The target was a GST C-terminal domain-containing protein from Panagrolaimus davidi.

Target sequence: MFALQSFGNEVREFFAVAAGRQEGDKAALFENQFKPAAERYLPAFQQALHASGSGYFVKSGISYIDFVVAENVDKLNGLLPEFFSKHPSLLKHSKSVLSLPELEKYLSSRPHSLV

Starting nanobody, numbered sequentially along the chain: QVQLQESGGGLVQAGGSLRLSCAASGNWKQRFAHGWYRQAPGKERELVASIFSTHIAHYADSVKGRFTISRDNAKNTVYLQMNSLKPEDTAVYYCAADSGMIHSNYDNMVNRFDYWGQGTQVTVSS

Modelled complex:
């Protein structure tokens, strides 16, 4: 969870520009901010996923972290589809998790921002 | 800034159909996750349908087989096709969108919907 937070913080400006919430040079932010950070963090997520032995991030099976990671990978793949051809295990995990019936419980339990 | 505007609500007889639209304004060109929620009088807001960037869709049990969420990226619009409507579908329907931020802590739940429309009324009569 800390590694995901650290990654999110490091690439915050790229996402704000890419999402249209902030003006900026998206291409420069990709090359100078997003790409270097992703190259450090995504291999670590792949390694953790493989090391668990379960197909999920926790040895005992599916947990909350799988939904959080799966949804973020889906978001990144939607934004940068060619980028995730280099990270196939994360994409496979994301598609598998987002197709699970347990997803409804996760989505329904998330807080709603009203302000 | 991102603004979401719902349209397509109205009065319809049971068994009928409506198509809700959710248009995003401004320079927002990203195709992050979207959702449709509804809130009936005296009830809590509930998730009806969601669609991810990879087109995977999810539905509440109460609407499976009757409702379809879809997206049109060229128009920057998300739709909810509602068929076989029932009086219990009567509610204000809200469009919601993921902000595109990556959050990992409790207070800023990653992948929560941060942008919301004003709502559109759907009324299904007997």
């Amino acid at each position: 969870m800390f590694a995901l937070q650290s990654f999110g913080n490091e690439v915050r400006e790229f996402f704000a520009v890419a999402a249209g919430r902030q003006e900026g040079d998206k291409a420069a932010l990709f090359e100078n901010q997003f790409k270097p950070a992703a190259e450090r963090y995504l291999p670590a997520f792949q390694q953790a996923l493989h090391a668990s032995g379960s197909g999920y991030f926790v040895k005992s099976g599916i947990s909350y972290i799988d939904f959080v990671v799966a949804e973020n990978v889906d978001k990144l793949n939607g934004l940068l589809p060619e980028f995730f051809s280099k990270h196939p295990s994360l994409l496979k995990h994301s598609k598998s998790v987002l197709s699970l019936p347990e997803l409804e419980k996760y989505l329904s339990s998330r807080p709603h921002s009203l302000v | 800034q991102v603004q979401l505007q719902e349209s397509g609500g109205g009065l319809v007889q049971a068994g009928g159909s409506l198509r809700l639209s959710c248009a995003a304004s401004g320079n927002w060109k990203q195709r992050f996750a979207h959702g449709w929620y509804r809130q009936a009088p005296g009830k809590e807001r509930e998730l009806v349908a969601s669609i991810f960037s990879t087109h995977i869709a999810h539905y509440a049990d109460s609407v499976k087989g009757r409702f379809t969420i879809s997206r049109d990226n060229a128009k920057n619009t998300v739709y909810l096709q509602m068929n076989s409507l029932k009086p219990e579908d009567t509610a204000v329907y809200y469009c919601a969108a993921d902000s595109g931020m990556i959050h990992s802590n409790y207070d800023n739940m990653v992948n929560r919907f941060d942008y919301w429309g004003q709502g559109t009324q759907v009324t299904v009569s007997s």

All structures and binding outcomes described here were predicted by computation, not measured.

In the first step, Phe52Tyr/Met109Gly was predicted to boost binding. In CDR2, Phe52 had rested against target Asp74, Leu98, Leu103 and Leu107. Tyr52 kept these contacts except for Leu107, and both touched and hydrogen-bonded to target Glu71. CDR3 position 109 made little contact as either residue, although glycine may have freed the loop. The binder also shifted, reaching target Arg12, Gly20 and Leu79, so neither replacement could be credited alone. The pair entered the template, the best design so far.

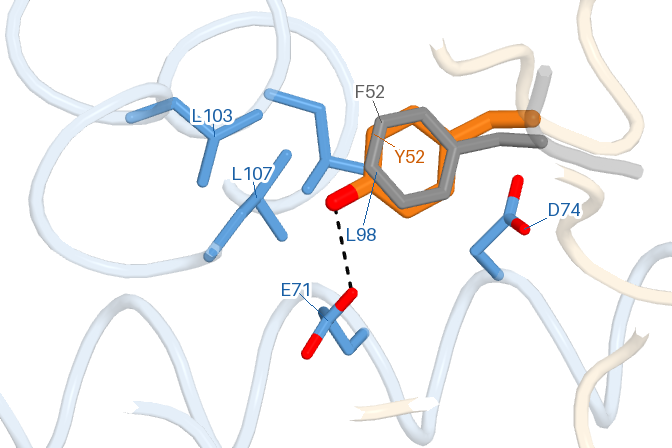
Phe52Tyr beside target Glu71, Asp74, Leu98, Leu103 and Leu107, with the old side chain gray, the new one orange and target residues blue. The close-ups each come from a single predicted structure, whose polar contacts are dashed; the text goes by what most predictions agree on, which may be fewer bonds.

Asp98Leu/Tyr106Arg, both in CDR3, was predicted to diminish binding sharply, and was discarded. No reliable binding arrangement emerged. Binder Tyr106 had lacked a stable contact, whereas Asp98 had formed a salt bridge with target Lys75. Leucine cannot pair with that charge, a plausible cost, though the arginine may also have contributed.

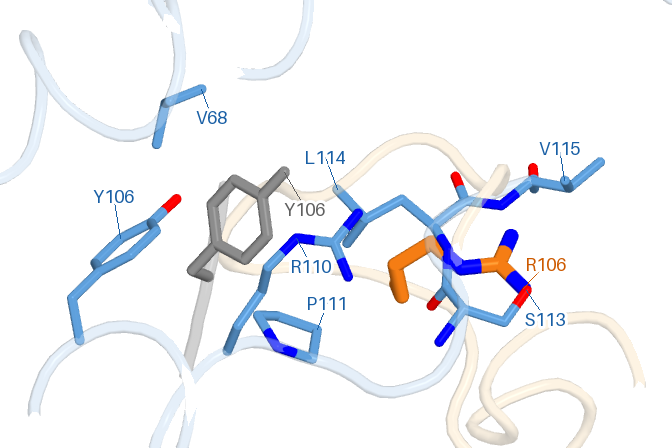
Tyr106Arg, overlaid on the template's pose, near target Val68, Tyr106 and Arg110.

With Tyr106His/Asp114Asn, predicted binding diminished and the template stood. His106 reached target Met1, while CDR3 position 114 had no lasting contact before or after. Binder Phe32 gained target Phe15, but binder Met101 lost its packing against target Arg12 and Arg21, suggesting an indirect effect on the loop.

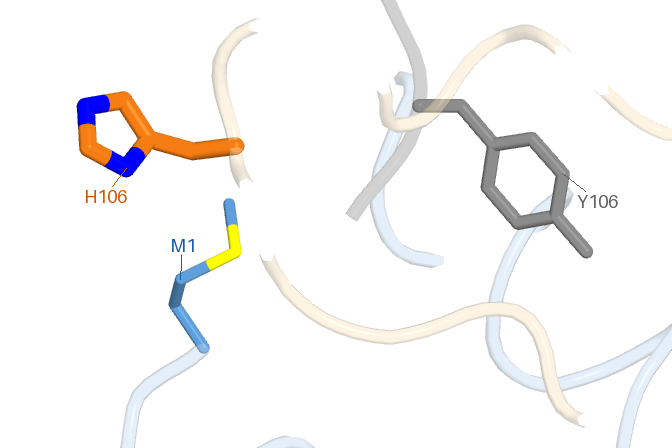
Tyr106His near target Met1, with the previous binder overlaid on the new pose.

Ser53His/Asn111Trp was predicted to diminish binding greatly and was not kept. The variant could not be placed confidently. In CDR2, Ser53 had hydrogen-bonded to both the side chain and backbone of target Asp74, while CDR3 Asn111 had only grazed target Pro111 and Ser113. Either larger ring may have crowded the interface.

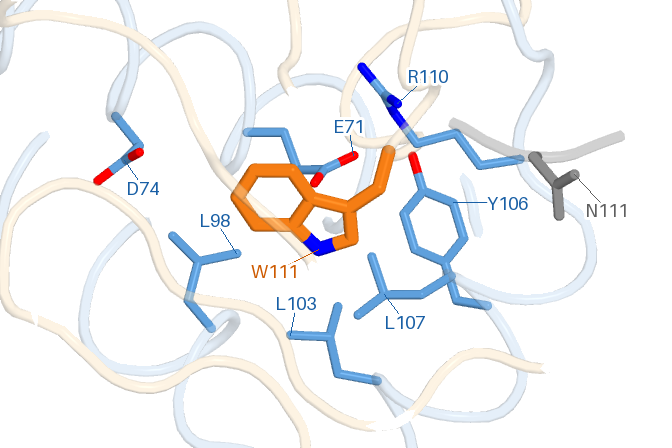
Asn111Trp, overlaid on the template's pose, near target Glu71, Tyr106, Leu107 and Arg110.

Thr54Ser/Asn108Phe was predicted to boost binding and became the template. CDR2 Thr54 had leaned on target Lys95; the smaller Ser54 instead hydrogen-bonded to target Asp74 through both backbone and side chain. Neighbouring Ser53 packed against Asp74 but lost its bond to that residue's backbone. CDR3 position 108 showed no persistent contact with either side chain in this comparison. The serine offered the more visible explanation, but was not tested alone.

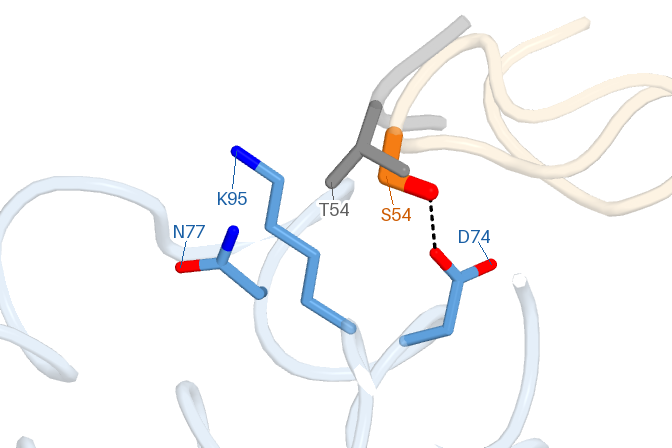
Thr54Ser with target Asp74, Asn77 and Lys95.

A large drop in predicted binding followed Ile56Trp/Tyr106Met, which was rejected and gave no dependable pose. CDR2 Ile56 had sat against target Lys95 and Leu98. In this template, binder Tyr106 packed against target Val68 and Arg110 and hydrogen-bonded to Glu71. Methionine lacks the ring and hydroxyl for that role, and tryptophan may have been too bulky at 56.

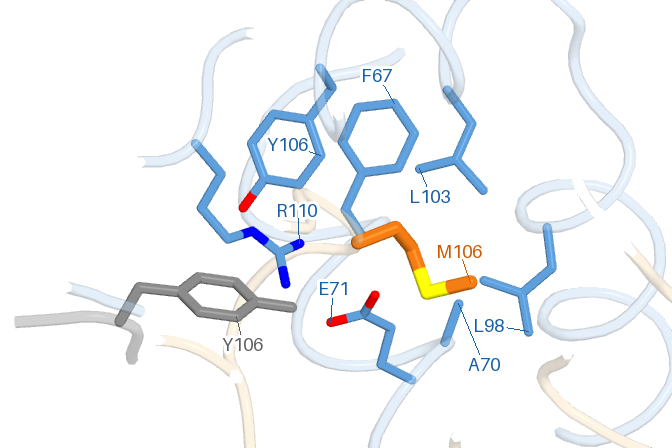
Tyr106Met, overlaid on the template's pose, near target Phe67, Glu71, Tyr106 and Arg110.

Phe32Gln/His103Ser was also predicted to diminish binding strongly, leaving the template unchanged. CDR1 Phe32 had covered target Ala19, Lys75 and Leu79, of which Gln32 retained only Lys75. The backbone of CDR3 His103 had bonded to target Asn72, whereas Ser103 merely brushed target Gln5. The binder shifted, and Met101 lost its backbone bond to target Lys75. Polar glutamine probably suited the nonpolar patch poorly, though the two effects were not separated.

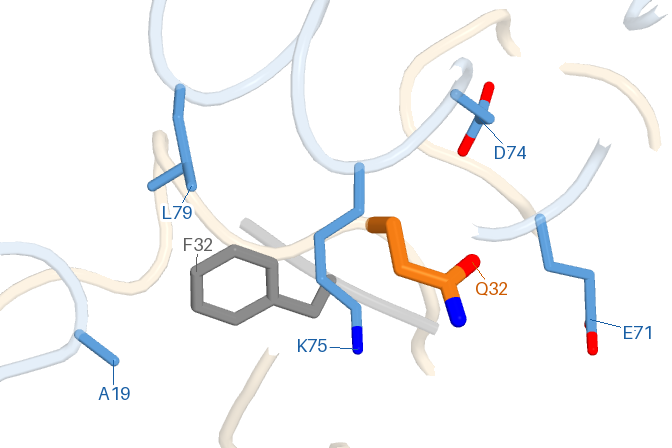
Phe32Gln with target Ala19, Lys75 and Leu79.

The reversion Tyr52Phe left predicted binding essentially unchanged, and Tyr52 was retained. Phenylalanine lost the hydrogen bond to target Glu71 and the contact with Asp74, yet still lay against Glu71, Leu98 and Leu103. The hydroxyl thus appeared dispensable here, hinting that the first step's gain owed something to Gly109.

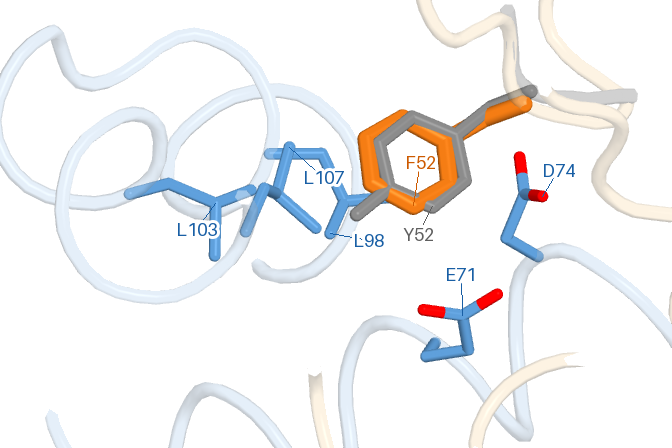
Tyr52Phe with target Glu71, Asp74, Leu98 and Leu103.

On its own, Met101Glu in CDR3 was predicted to boost binding, and it was carried forward. Glutamate preserved methionine's backbone hydrogen bond to target Lys75 and added salt bridges with target Arg12 and Arg21. Placing an acid between these arginines evidently outweighed the loss of a salt bridge between binder Arg112 and target Glu71.

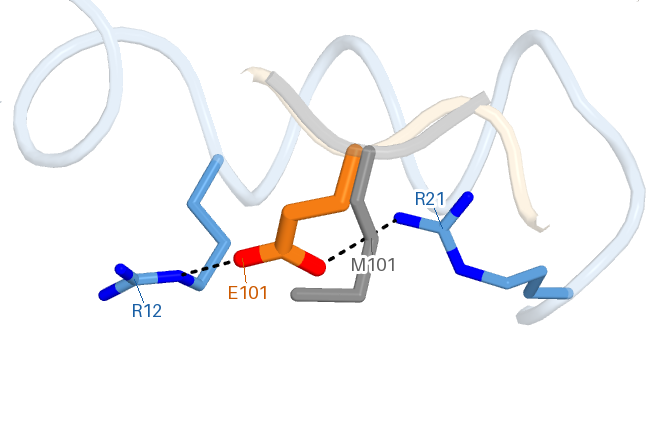
Met101Glu with target Arg12 and Arg21.

Ile56Tyr/Phe108Tyr was set aside, as it was predicted to diminish binding substantially. Tyr56 kept target Lys95 and Leu98 and added Ser99. Binder Phe108 by now nestled against target Phe67, Val68, Tyr106 and Arg110; Tyr108 gave up Phe67 and Val68 for Glu71 and a backbone bond to Arg110. Its hydroxyl may have disfavoured the hydrophobic site, although both pairs with an aromatic residue at 56 also fared badly.

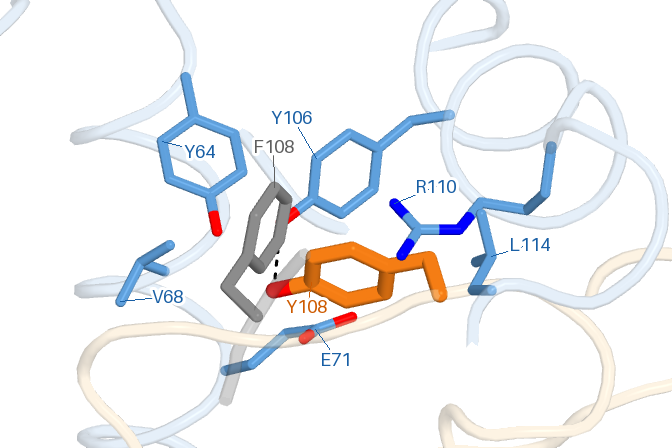
Phe108Tyr near target Val68, Glu71, Tyr106 and Arg110, with the previous binder overlaid on the new pose.

For Asn27Ser/Ser53Arg, the prediction was a steep loss of binding with no credible pose, so the template remained. CDR1 Asn27 had scarcely reached target Gly20, whereas Ser53 had packed against target Asp74 and bonded to it through its backbone. Arginine might have complemented that acid but, like histidine earlier, was perhaps too large.

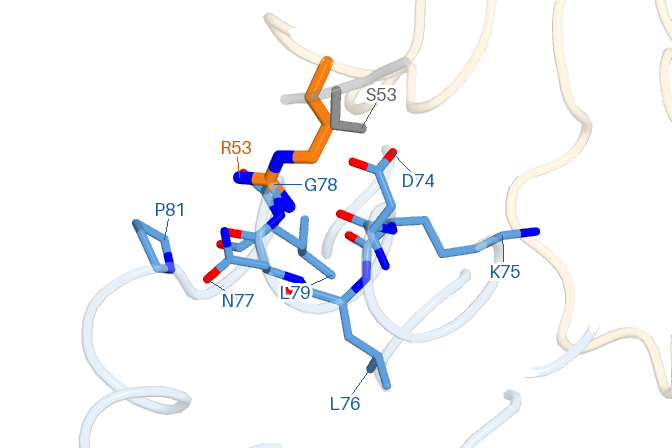
Ser53Arg, overlaid on the template's pose, near target Asp74, Lys75, Gly78 and Leu79.

Ser99Glu in CDR3 was predicted to diminish binding and was dropped. Glutamate kept serine's packing and backbone bond with target Arg21 but formed no salt bridge, and binder Ser53 lost its packing on target Asp74. The contacts did not clearly explain the decline; a further acid near Asp98 and Glu101 may have been unfavourable.

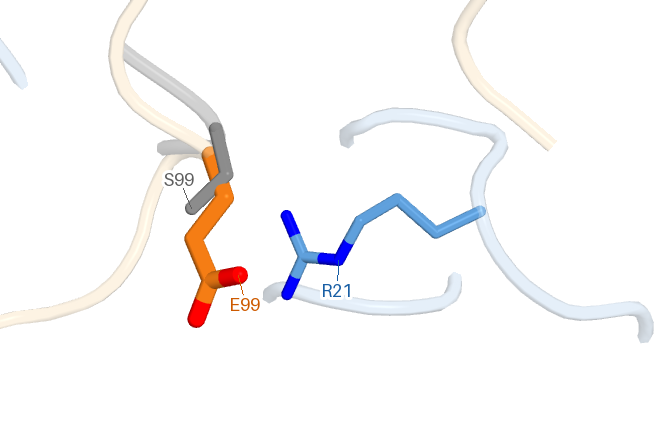
Ser99Glu beside target Arg21.

Predicted binding diminished with Ser53Asp/Asn105Thr, which was not adopted. Asp53 kept the backbone bond to target Asp74 but no longer packed there, and brought like charges together. CDR3 Thr105 only skimmed target Met1, on which Asn105 had rested. The salt bridge from framework Lys64 to target Glu104 also disappeared. Charge repulsion was a possible cause, but was not isolated.

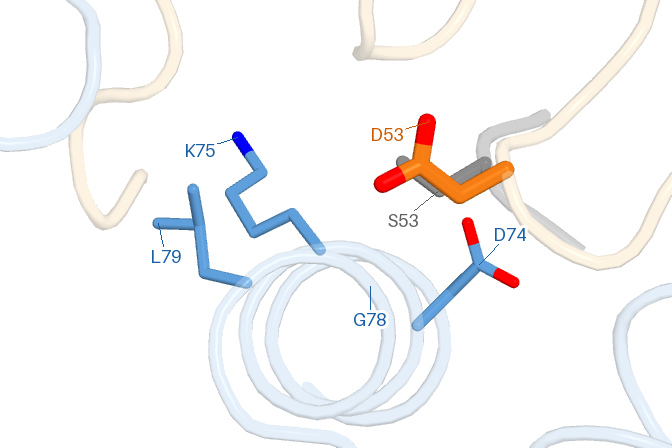
Ser53Asp with target Asp74, Lys75, Gly78 and Leu79.

The CDR3 pair His103Gln/Phe113Asn was predicted to diminish binding markedly and was discarded. Gln103 preserved the backbone bond to target Asn72. Phe113 had made no stable target contact, and Asn113 only lightly met target Ser113 and Val115. Binder Ser53 lost its packing on target Asp74, but such small changes hardly accounted for the outcome. Either ring may have supported the loop's shape.

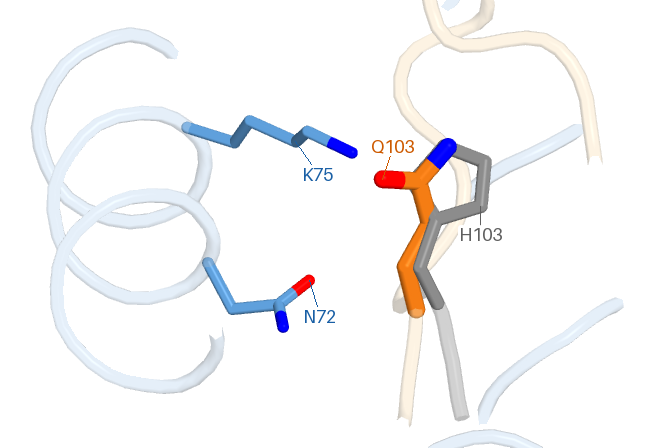
His103Gln with target Asn72 and Lys75.

Ser99Glu/Glu101Trp was predicted to diminish binding severely, and the template was kept. Glu99 now formed a salt bridge with target Arg21 in place of its backbone bond. Trp101 lay against target Phe15, forfeiting the salt bridges to Arg12 and Arg21 and the backbone bond to Lys75. Since Ser99Glu alone had cost less, losing Glu101 probably deepened the decline.

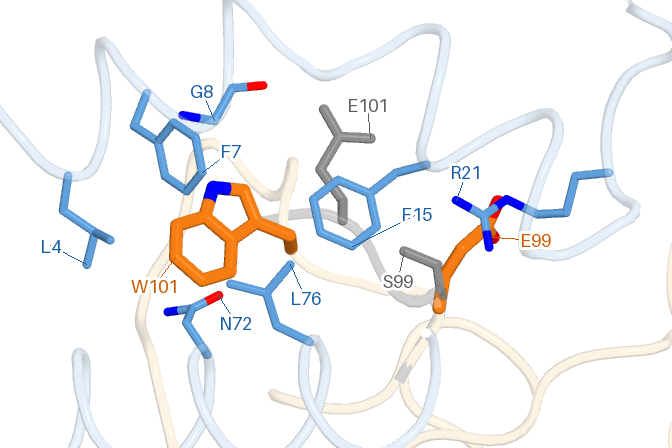
Glu101Trp and Ser99Glu with target Phe15, Arg21, Asn72 and Leu76.

The best design carried Phe52Tyr/Thr54Ser/Met101Glu/Asn108Phe/Met109Gly. It was predicted to bind far better than the starting nanobody, with moderate confidence in the modelled interface.

Final sequence: QVQLQESGGGLVQAGGSLRLSCAASGNWKQRFAHGWYRQAPGKERELVASIYSSHIAHYADSVKGRFTISRDNAKNTVYLQMNSLKPEDTAVYYCAADSGEIHSNYDFGVNRFDYWGQGTQVTVSS

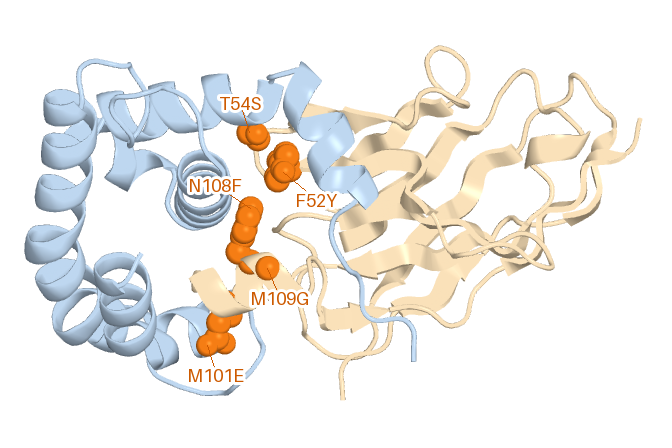
The final complex, with the target pale blue, the binder pale orange and side chains differing from the start as orange spheres.

The predictions most clearly favoured an acid at binder position 101, facing target Arg12 and Arg21, and either Tyr or Phe at 52, against target Glu71, Leu98 and Leu103. Evidence from paired replacements supported small, neutral hydrogen-bonding residues at 53 and 54 beside target Asp74, and Asp98 opposite target Lys75. It also favoured nonpolar side chains in three places: Phe32 on target Ala19 and Leu79, Ile56 on target Leu98, and Phe108 on target Phe67 and Val68. Binder Ile102 against target Phe15 and framework Tyr37 and Trp116 against target His112 added contacts but were never varied. The predictions argued against glutamate at 99 and, less directly, against bulk or charge at 53, aromatics at 56, and replacing binder His103, Tyr106 or Phe113, even where these side chains seemed to touch little of the target.